# Fitting a nanobody to flavoredoxin

This site on flavoredoxin from Eubacteriales poses a mixed chemical problem. Lysines and arginines make much of it positively charged, yet it also holds acidic groups, aromatic rings and glycines that leave the backbone exposed. A binder must replace the water around these groups with suitable partners.

Target sequence: MNQLDYTDKMDLVTRQLGNGGVFLNTGSLDAPNTMTIGWGSVGVYWGKPVFVVMVRYSRHSFKAINEMKNFTVSIPLHDMKKELGYCGTRTGREGNKFAACGLTAEAAQSVTAPIVGECELHYECKVIAKQSMEPTLVCPDILQRYYGDGDFHTYFYGEIVNCYEK

Starting nanobody: QVQLQESGGGLVQAGGSLRLSCAASGNIDSFAFMGWYRQAPGKEREFVAGIFDDDDTFYADSVKGRFTISRDNAKNTVYLQMNSLKPEDTAVYYCAVLETLGPFDFDYFDYWGQGTQVTVSS

Predicted starting complex, target first:
């Protein structure tokens, strides 16, 4: 394991978000959950390193993050497009995606949410803020393309409390 | 603009087989991902099977070992071979396409077909 500053691999995070996505993990080692996200950012908010993730209100992870107030982001640095594709789709059996994709839930170091053992880069986060989308403030083209069914994202601002490469 | 046309649905007895086809108006080897989804009455649409542009495939657990996704680039068609059908496989089956894997949410697909009904009787 190689301990990192939050800035050390930000370029890889942004590239992977834009190229197939990353795993957003919630729950606990005993009841793990994951989903694929392709939208997010790493930056500085309130003087803290923050990973911002976006979760649709209808996804199982929405409830899990609100209850547990922590999450992890696992970034593959090798080809995991099949697992990312599956975990990014709805299967009708939320909460079973680790088993369905053959992913290994491993304990995080600083939070209760697990990590994806097959991934190399991990961010462990505590939720310090969230923000709902206001539809009248969103560009109409974005609303039409991504929110025609009314299933808006909420932004979760996760203070990065640990960052490492395995 | 890509158009997707599903065919091959119908009524079949449990244990039987069907082959679904999804014909595309565009060149299918240029799409990053093509998939089959299904929706039973009163349930959310769920993933069934997918195929990437390099022919790598994956399946929902409920169909693994019974269903096979494949494609024929010469015919611009993706197939879903469904064997050992069960009553719980009854649904409208949709073909879906994602042109690129980019930063898009995987709940969004660029194109969807109209769907084809599959009914499995006991």
């Amino acid at each position: 394991m190689n301990q990192l500053d939050y800035t050390d691999k930000m370029d890889l995070v942004t590239r992977q978000l834009g190229n197939g996505g990353v795993f957003l993990n919630t729950g606990s080692l005993d009841a793990p959950n994951t989903m694929t996200i392709g939208w997010g950012s790493v930056g500085v908010y309130w003087g803290k390193p923050v990973f911002v993730v976006m979760v649709r209100y209808s996804r199982h992870s929405f409830k899990a993050i609100n209850e547990m107030k922590n999450f992890t982001v696992s970034i593959p640095l090798h080809d995991m497009k099949k697992e990312l594709g599956y975990c990014g789709t709805r299967t009708g059996r939320e909460g079973n995606k680790f088993a369905a994709c053959g992913l290994t839930a491993e304990a995080a170091q600083s939070v209760t949410a697990p990590i994806v053992g097959e991934c190399e880069l991990h961010y462990e986060c505590k939720v310090i803020a969230k923000q709902s989308m206001e539809p009248t403030l969103v560009c109409p083209d974005i609303l039409q393309r991504y929110y025609g069914d009314g299933d808006f994202h909420t932004y979760f601002y996760g203070e990065i409390v640990n960052c490492y490469e395995k | 603009q890509v158009q997707l046309q599903e065919s091959g649905g119908g009524l079949v007895q449990a244990g039987g087989s069907l082959r679904l086809s999804c014909a595309a108006s565009g060149n299918i080897d240029s799409f990053a991902f093509m998939g089959w989804y299904r929706q039973a009455p009163g349930k959310e649409r769920e993933f069934v099977a997918g195929i990437f542009d390099d022919d790598d495939t994956f399946y929902a657990d409920s169909v693994k070992g019974r269903f096979t996704i494949s494609r024929d680039n010469a015919k611009n068609t993706v197939y879903l071979q469904m064997n050992s059908l069960k009553p719980e496989d009854t649904a409208v089956y949709y073909c879906a396409v994602l042109e690129t894997l980019g930063p898009f949410d995987f709940d969004y697909f660029d194109y969807w077909g109209q769907g084809t009904q599959v009914t499995v009787s006991s």

All structures and outcomes here are computed, and none is measured in the lab. Numbering runs sequentially along each chain rather than following an antibody scheme. Every replacement is in the nanobody, and each mutant is compared with the parent, the best design so far.

## 1. P103R

Q: Pro103 in CDR3 only grazes the target's Gly38 and Trp39. What does P103R do?

A: Predicted affinity hardly moves, and the parent stays. The arginine lands near the like-charged target Arg145, and the framework loses its salt bridge and backbone hydrogen bond to target Arg90. These seemingly unfavorable changes carry no evident cost.

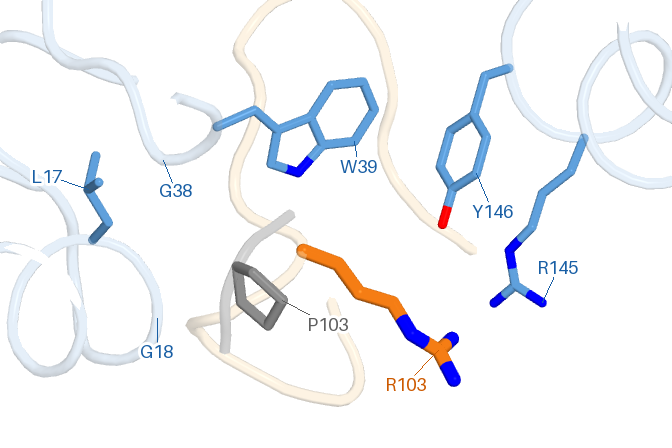
P103R beside target Gly38, Trp39 and Arg145, with the old side chain gray, the new one orange and target residues blue. Throughout, dashed lines are the polar contacts of just the one model drawn; the description keeps to bonds found in a majority of the models.

## 2. F52D

Q: Phe52 in CDR2 lies against the target's Lys81 and Lys82. How does F52D fare?

A: It comes out behind in the prediction and is dropped. The model cannot place this mutant reliably. Lysine has a long hydrocarbon stem beneath its charge, and covering those stems may matter more here than offering an acid.

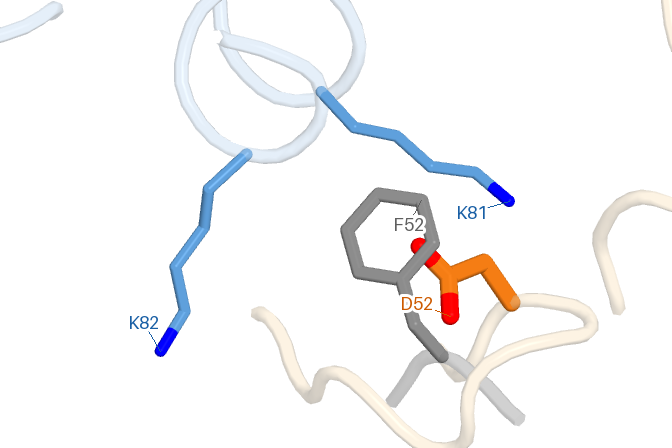
F52D with target Lys81 and Lys82.

## 3. Y108F

Q: Tyr108 in CDR3 rests on the target's Arg145 and Tyr146. What follows when Y108F removes its hydroxyl?

A: The calculation has no real preference, so tyrosine stays. Phenylalanine rests on the same residues, suggesting that the hydroxyl adds little.

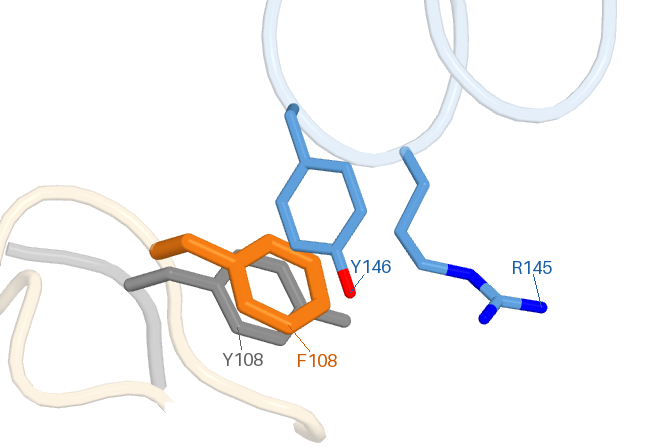
Y108F with target Arg145 and Tyr146.

## 4. F58I

Q: Phe58 in CDR2 covers the target's Lys82, Gly85 and Tyr86. What is the effect of F58I?

A: Predicted affinity increases, and this mutant becomes the parent. Isoleucine keeps contact with target Lys82 and Gly85, while new salt bridges join binder Asp56 to target Lys81 and binder Asp105 to target Arg59. A smaller nonpolar side chain may let the loops settle closer to this helix and its surroundings.

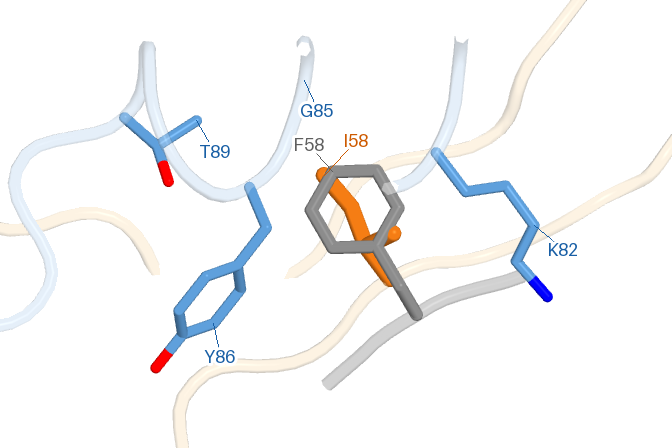
F58I with target Lys82, Gly85, Tyr86 and Thr89.

## 5. F52W

Q: Phe52 still lies on the target's Lys81 and Lys82. What happens when F52W enlarges the ring?

A: The replacement is predicted to impair binding and is discarded. Tryptophan touches both lysines and reaches target Gly85, but binder Ile58 shifts from target Lys82 to Tyr86. The larger ring may crowd its neighbor.

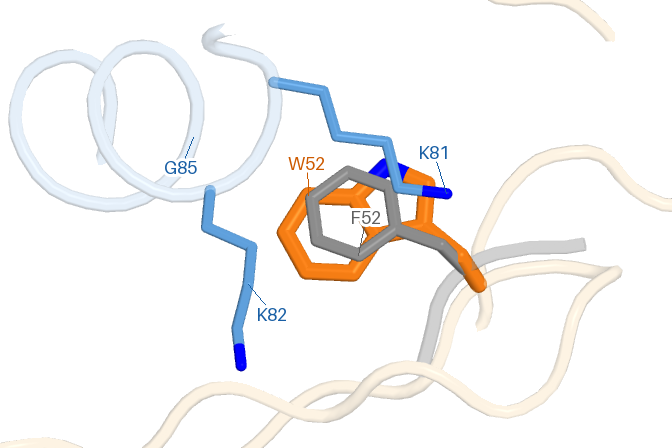
F52W with target Lys81, Lys82 and Gly85.

## 6. D54E+D110T

Q: Asp54 in CDR2 forms a salt bridge with target Lys81, and Asp110 in CDR3 forms one with target Arg145. How does D54E+D110T compare?

A: It falls far behind in the prediction, and the parent stands. No trustworthy pose emerges. Lengthening one acid and removing the other could disturb both pairings, but their effects cannot be separated.

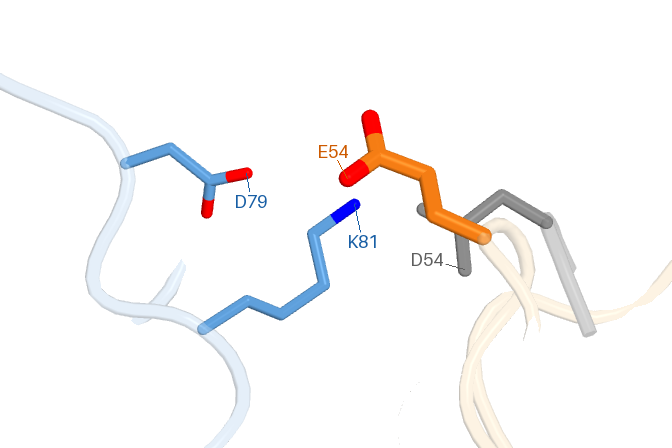
D54E with target Asp79 and Lys81.

## 7. Y108F

Q: In the current parent, Tyr108 lies against the target's Arg56 and Asp149 and hydrogen-bonds to the latter. What does Y108F do in this setting?

A: The prediction is again level, and the parent is kept. Phenylalanine sits against target Arg56 and Tyr146, and binder Phe104 leaves target Leu84. The hydrogen bond appears dispensable, perhaps because water can replace it.

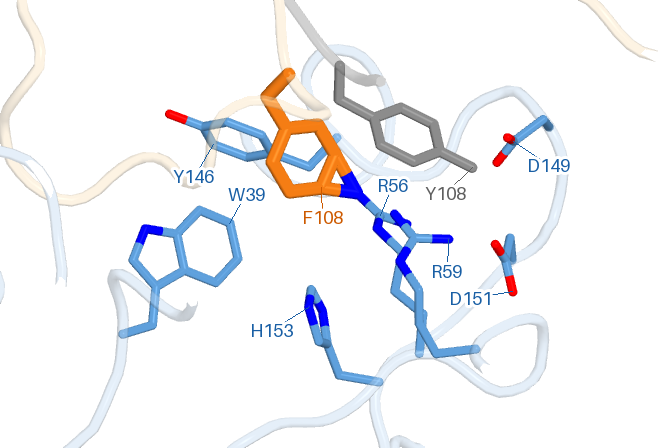
Y108F with target Arg56, Tyr146 and Asp149.

## 8. T57Y

Q: Thr57 in CDR2 just brushes the target's Lys82. What comes of T57Y?

A: Predicted binding is essentially unchanged, so threonine stays. Tyrosine makes equally little contact, and probably points away from the interface. Elsewhere, binder Pro103 trades packing on target Trp39 for a backbone hydrogen bond to it.

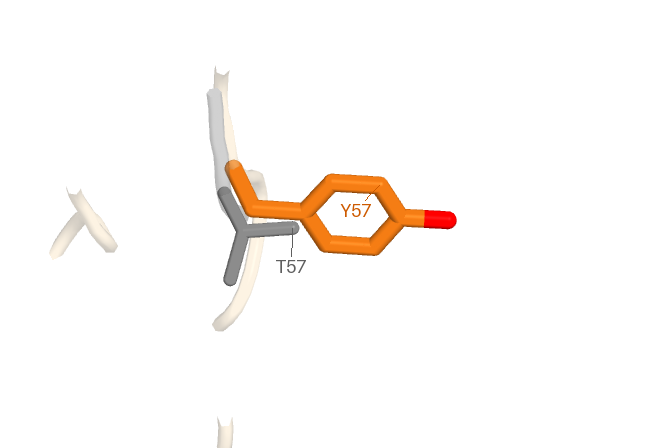
T57Y, with no target residue near enough to draw.

## 9. Y108L

Q: Tyr108 contacts the target's Arg56 and Asp149. How does the aliphatic replacement Y108L fare?

A: It ties with the parent in the calculation and is not kept. Leucine finds different partners, the target's Trp39 and Tyr146. This position apparently has no need for an aromatic ring.

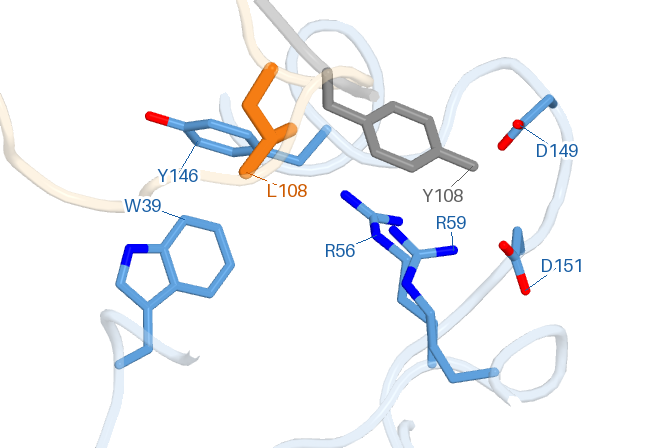
Y108L with target Trp39, Arg56, Tyr146 and Asp149.

## 10. D107V

Q: Asp107 in CDR3 forms salt bridges with the target's Arg59 and Arg90. What happens with D107V?

A: By the model, binding is about as likely as before, and aspartate stays. Valine only skims target Arg56, Tyr146 and Asp149. Exposed salt bridges may barely repay the cost of shedding water, which could explain why these are expendable.

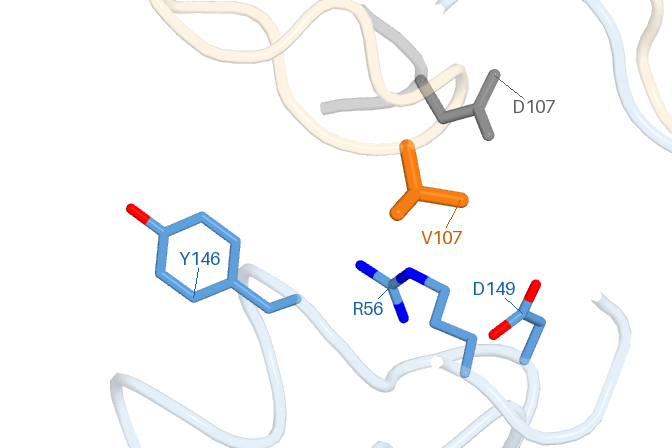
D107V with target Arg56, Tyr146 and Asp149, the old binder overlaid on the new pose.

## 11. I58S

Q: Ile58 packs against the target's Lys82 and Gly85. What does the small, polar replacement I58S do?

A: The calculation disfavors it, so isoleucine remains. Serine touches target Tyr86 and hydrogen-bonds to target Arg90, but the pose shifts, and framework Phe47 loses its hold on target Thr89, Arg90 and Thr91. Some nonpolar bulk at position 58 seems to keep the binder seated.

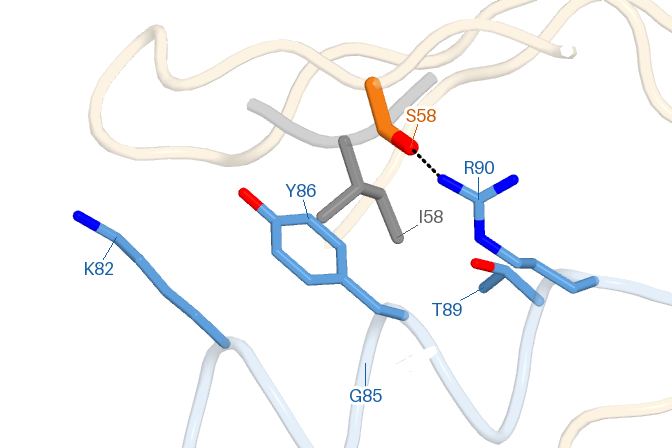
I58S with target Lys82, Gly85, Tyr86 and Arg90.

## 12. Y108R

Q: Tyr108 sits against the target's Arg56 and Asp149. What follows when Y108R puts a positive charge there?

A: Predicted affinity holds steady, and the parent is retained. Arginine forms salt bridges with target Asp149 and Asp151 but also approaches target Arg56 and Arg90. Attraction and repulsion may cancel, or this tolerant position may simply contribute little.

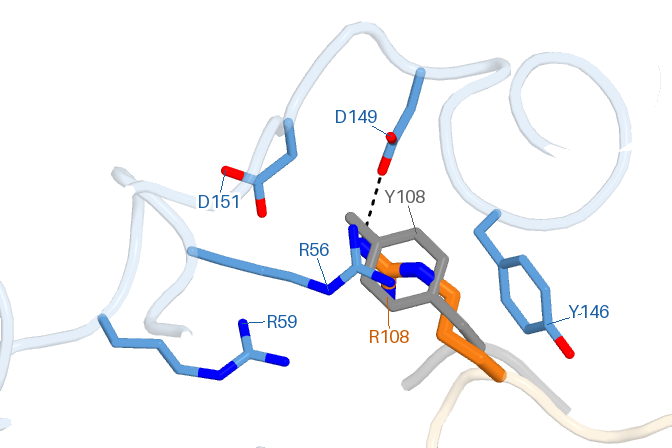
Y108R with target Arg56, Asp149 and Asp151.

## 13. I58L

Q: Ile58 covers the target's Lys82 and Gly85. How does its isomer compare in I58L?

A: The two are about even in the prediction, and isoleucine stays. Leucine lies on target Gly85 and Tyr86. Moderate size and nonpolar character seem to matter more than where the side chain branches.

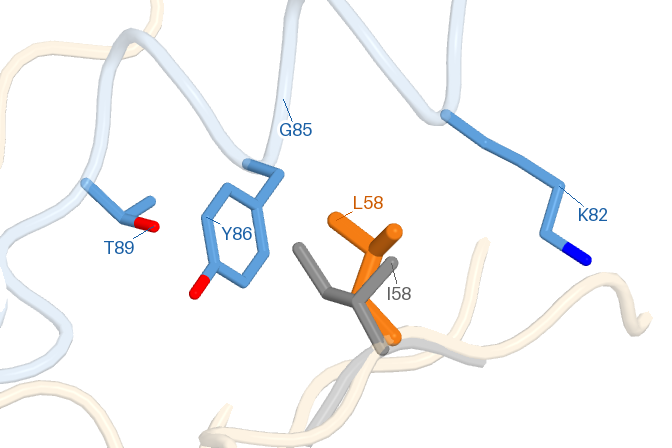
I58L with target Lys82, Gly85 and Tyr86.

## 14. F52I

Q: Phe52 rests on the target's Lys81 and Lys82. What is the effect of F52I?

A: Predicted affinity decreases sharply, and the mutant is dropped. Isoleucine contacts target Lys81 and Gly85 but misses Lys82. Binder Asp54 and Asp56 lose their salt bridges to target Lys81, although binder Asp53 gains one. Since aspartate and tryptophan also trail, a flat ring of phenylalanine's size probably fits the lysine stems best.

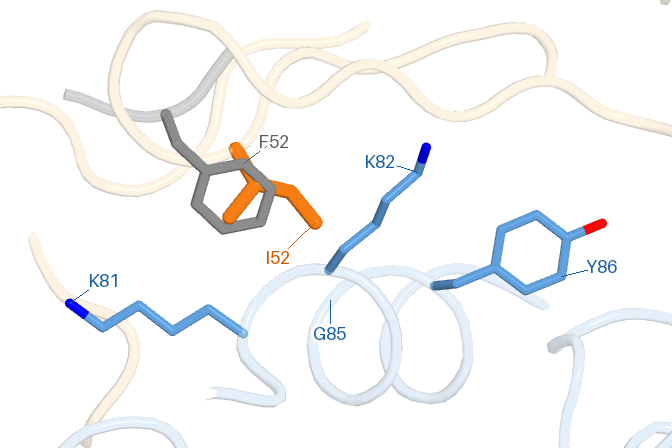
F52I with target Lys81, Lys82 and Gly85.

## 15. F104W

Q: Phe104 in CDR3 lies against the target's Thr36, Leu84 and Gly85. How does F104W fare?

A: It is more likely to bind, by the model, and becomes the parent. Tryptophan spreads across target Gly20, Thr36, Gly85 and Thr89 and hydrogen-bonds to the backbone of Gly20. Framework Asp61 also gains a salt bridge to target Arg90. The glycines probably leave room for the broad indole, whose NH offers a donor that phenylalanine lacks.

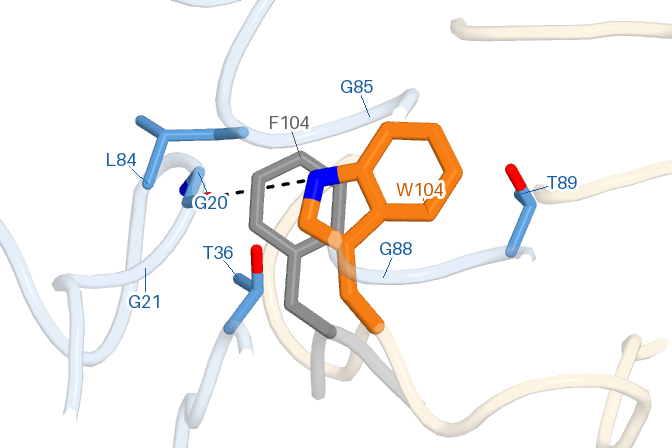
F104W with target Gly20, Thr36, Leu84, Gly85 and Thr89.

## 16. D54Q+Y59I

Q: In CDR2, Asp54 pairs with target Lys81, while Tyr59 hardly touches target Tyr86. What does D54Q+Y59I do?

A: Predicted affinity decreases, and neither replacement is kept. Both new side chains make only glancing contact, and binder Phe52 and Ile58 lose target Lys82. The missing salt bridge is a plausible cause, but the change at position 59 may contribute.

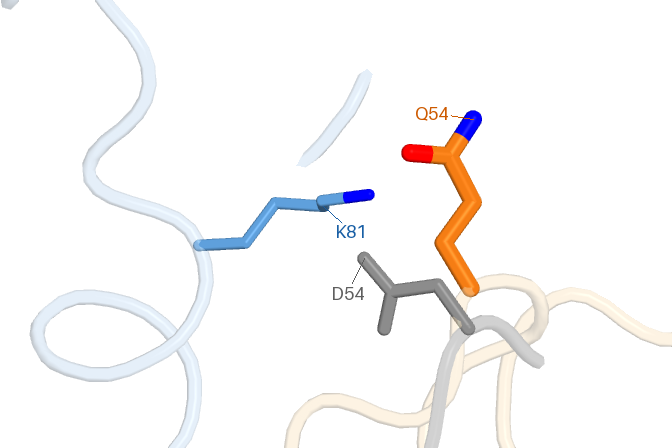
D54Q with target Lys81.

## 17. D105Y+Y108W

Q: In CDR3, Asp105 forms salt bridges with the target's Arg56 and Arg59. Tyr108 packs against target Arg56 and Tyr146 and hydrogen-bonds to target Asp149. How does D105Y+Y108W compare?

A: It is strongly disfavored by the calculation and is discarded. The pose shifts, leaving binder Tyr105 without a stable partner and Trp108 on target Arg145 and Tyr146. Given the tolerance of position 108, losing Asp105 is the likelier cause, though neither replacement is tested alone.

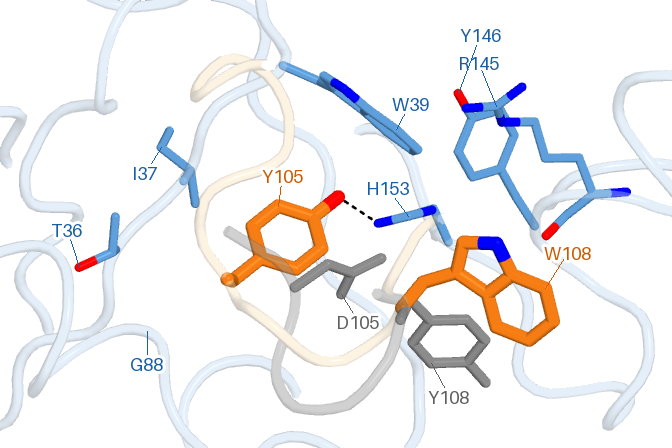
D105Y+Y108W with target Trp39, Arg145 and Tyr146.

## 18. D56Q+Y108N

Q: Asp56 in CDR2 pairs with target Lys81 and lies against target Lys82. Tyr108 still contacts target Arg56, Tyr146 and Asp149. What comes of D56Q+Y108N?

A: The pair is predicted to improve binding, and both replacements are kept. Binder Gln56 hydrogen-bonds to target Asp79, while Asn108 makes a backbone hydrogen bond with target Arg145 and another bond with Tyr146. Binder Leu101 gains packing on target Asn19 and Gly20. A neutral amide may suit the neighborhood of Asp79 better than an acid, but the gain cannot be assigned to either replacement.

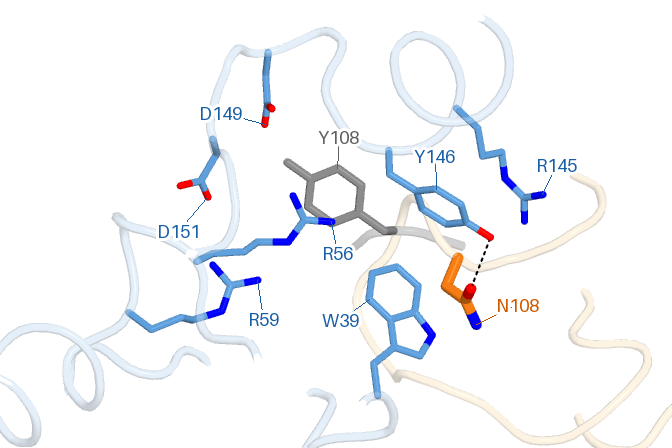
Y108N with target Arg56, Arg145, Tyr146 and Asp149.

## What this target wants

The best design carries D56Q+F58I+F104W+Y108N. It comes out far ahead of the starting nanobody in the prediction, with a confidently modelled interface.

Final nanobody: QVQLQESGGGLVQAGGSLRLSCAASGNIDSFAFMGWYRQAPGKEREFVAGIFDDDQTIYADSVKGRFTISRDNAKNTVYLQMNSLKPEDTAVYYCAVLETLGPWDFDNFDYWGQGTQVTVSS

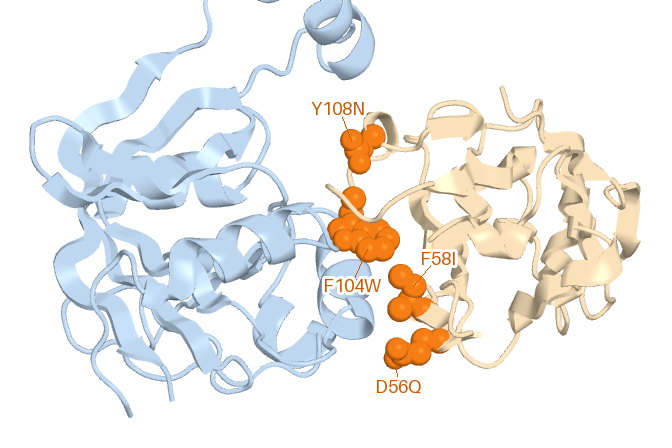
The final complex, with the target pale blue, the binder pale orange and side chains that differ from the start as orange spheres.

The predictions favor closely fitted nonpolar groups along the target helix running from Lys81 to Thr89. Binder position 52 does best with phenylalanine against the lysine stems, and position 58 with a medium aliphatic side chain, isoleucine or leucine. Position 104 favors tryptophan, which covers a glycine-rich patch and bonds to the backbone of target Gly20.

Around this core, the predictions support keeping binder Asp54 opposite target Lys81 and binder Asp105 opposite target Arg56 and Arg59, though that evidence comes only from double mutants. Amides at binder positions 56 and 108 are favored as a pair. Positions 57, 103 and 107 tolerate the replacements tried, and 108 accepts varied chemistry.

The calculations argue against swapping binder Phe52 for an acidic, branched or larger residue, shrinking position 58 to serine, or putting bulky aromatics at both 105 and 108. Although the site is rich in positive charge, they favor an acid only where it fits without displacing useful packing.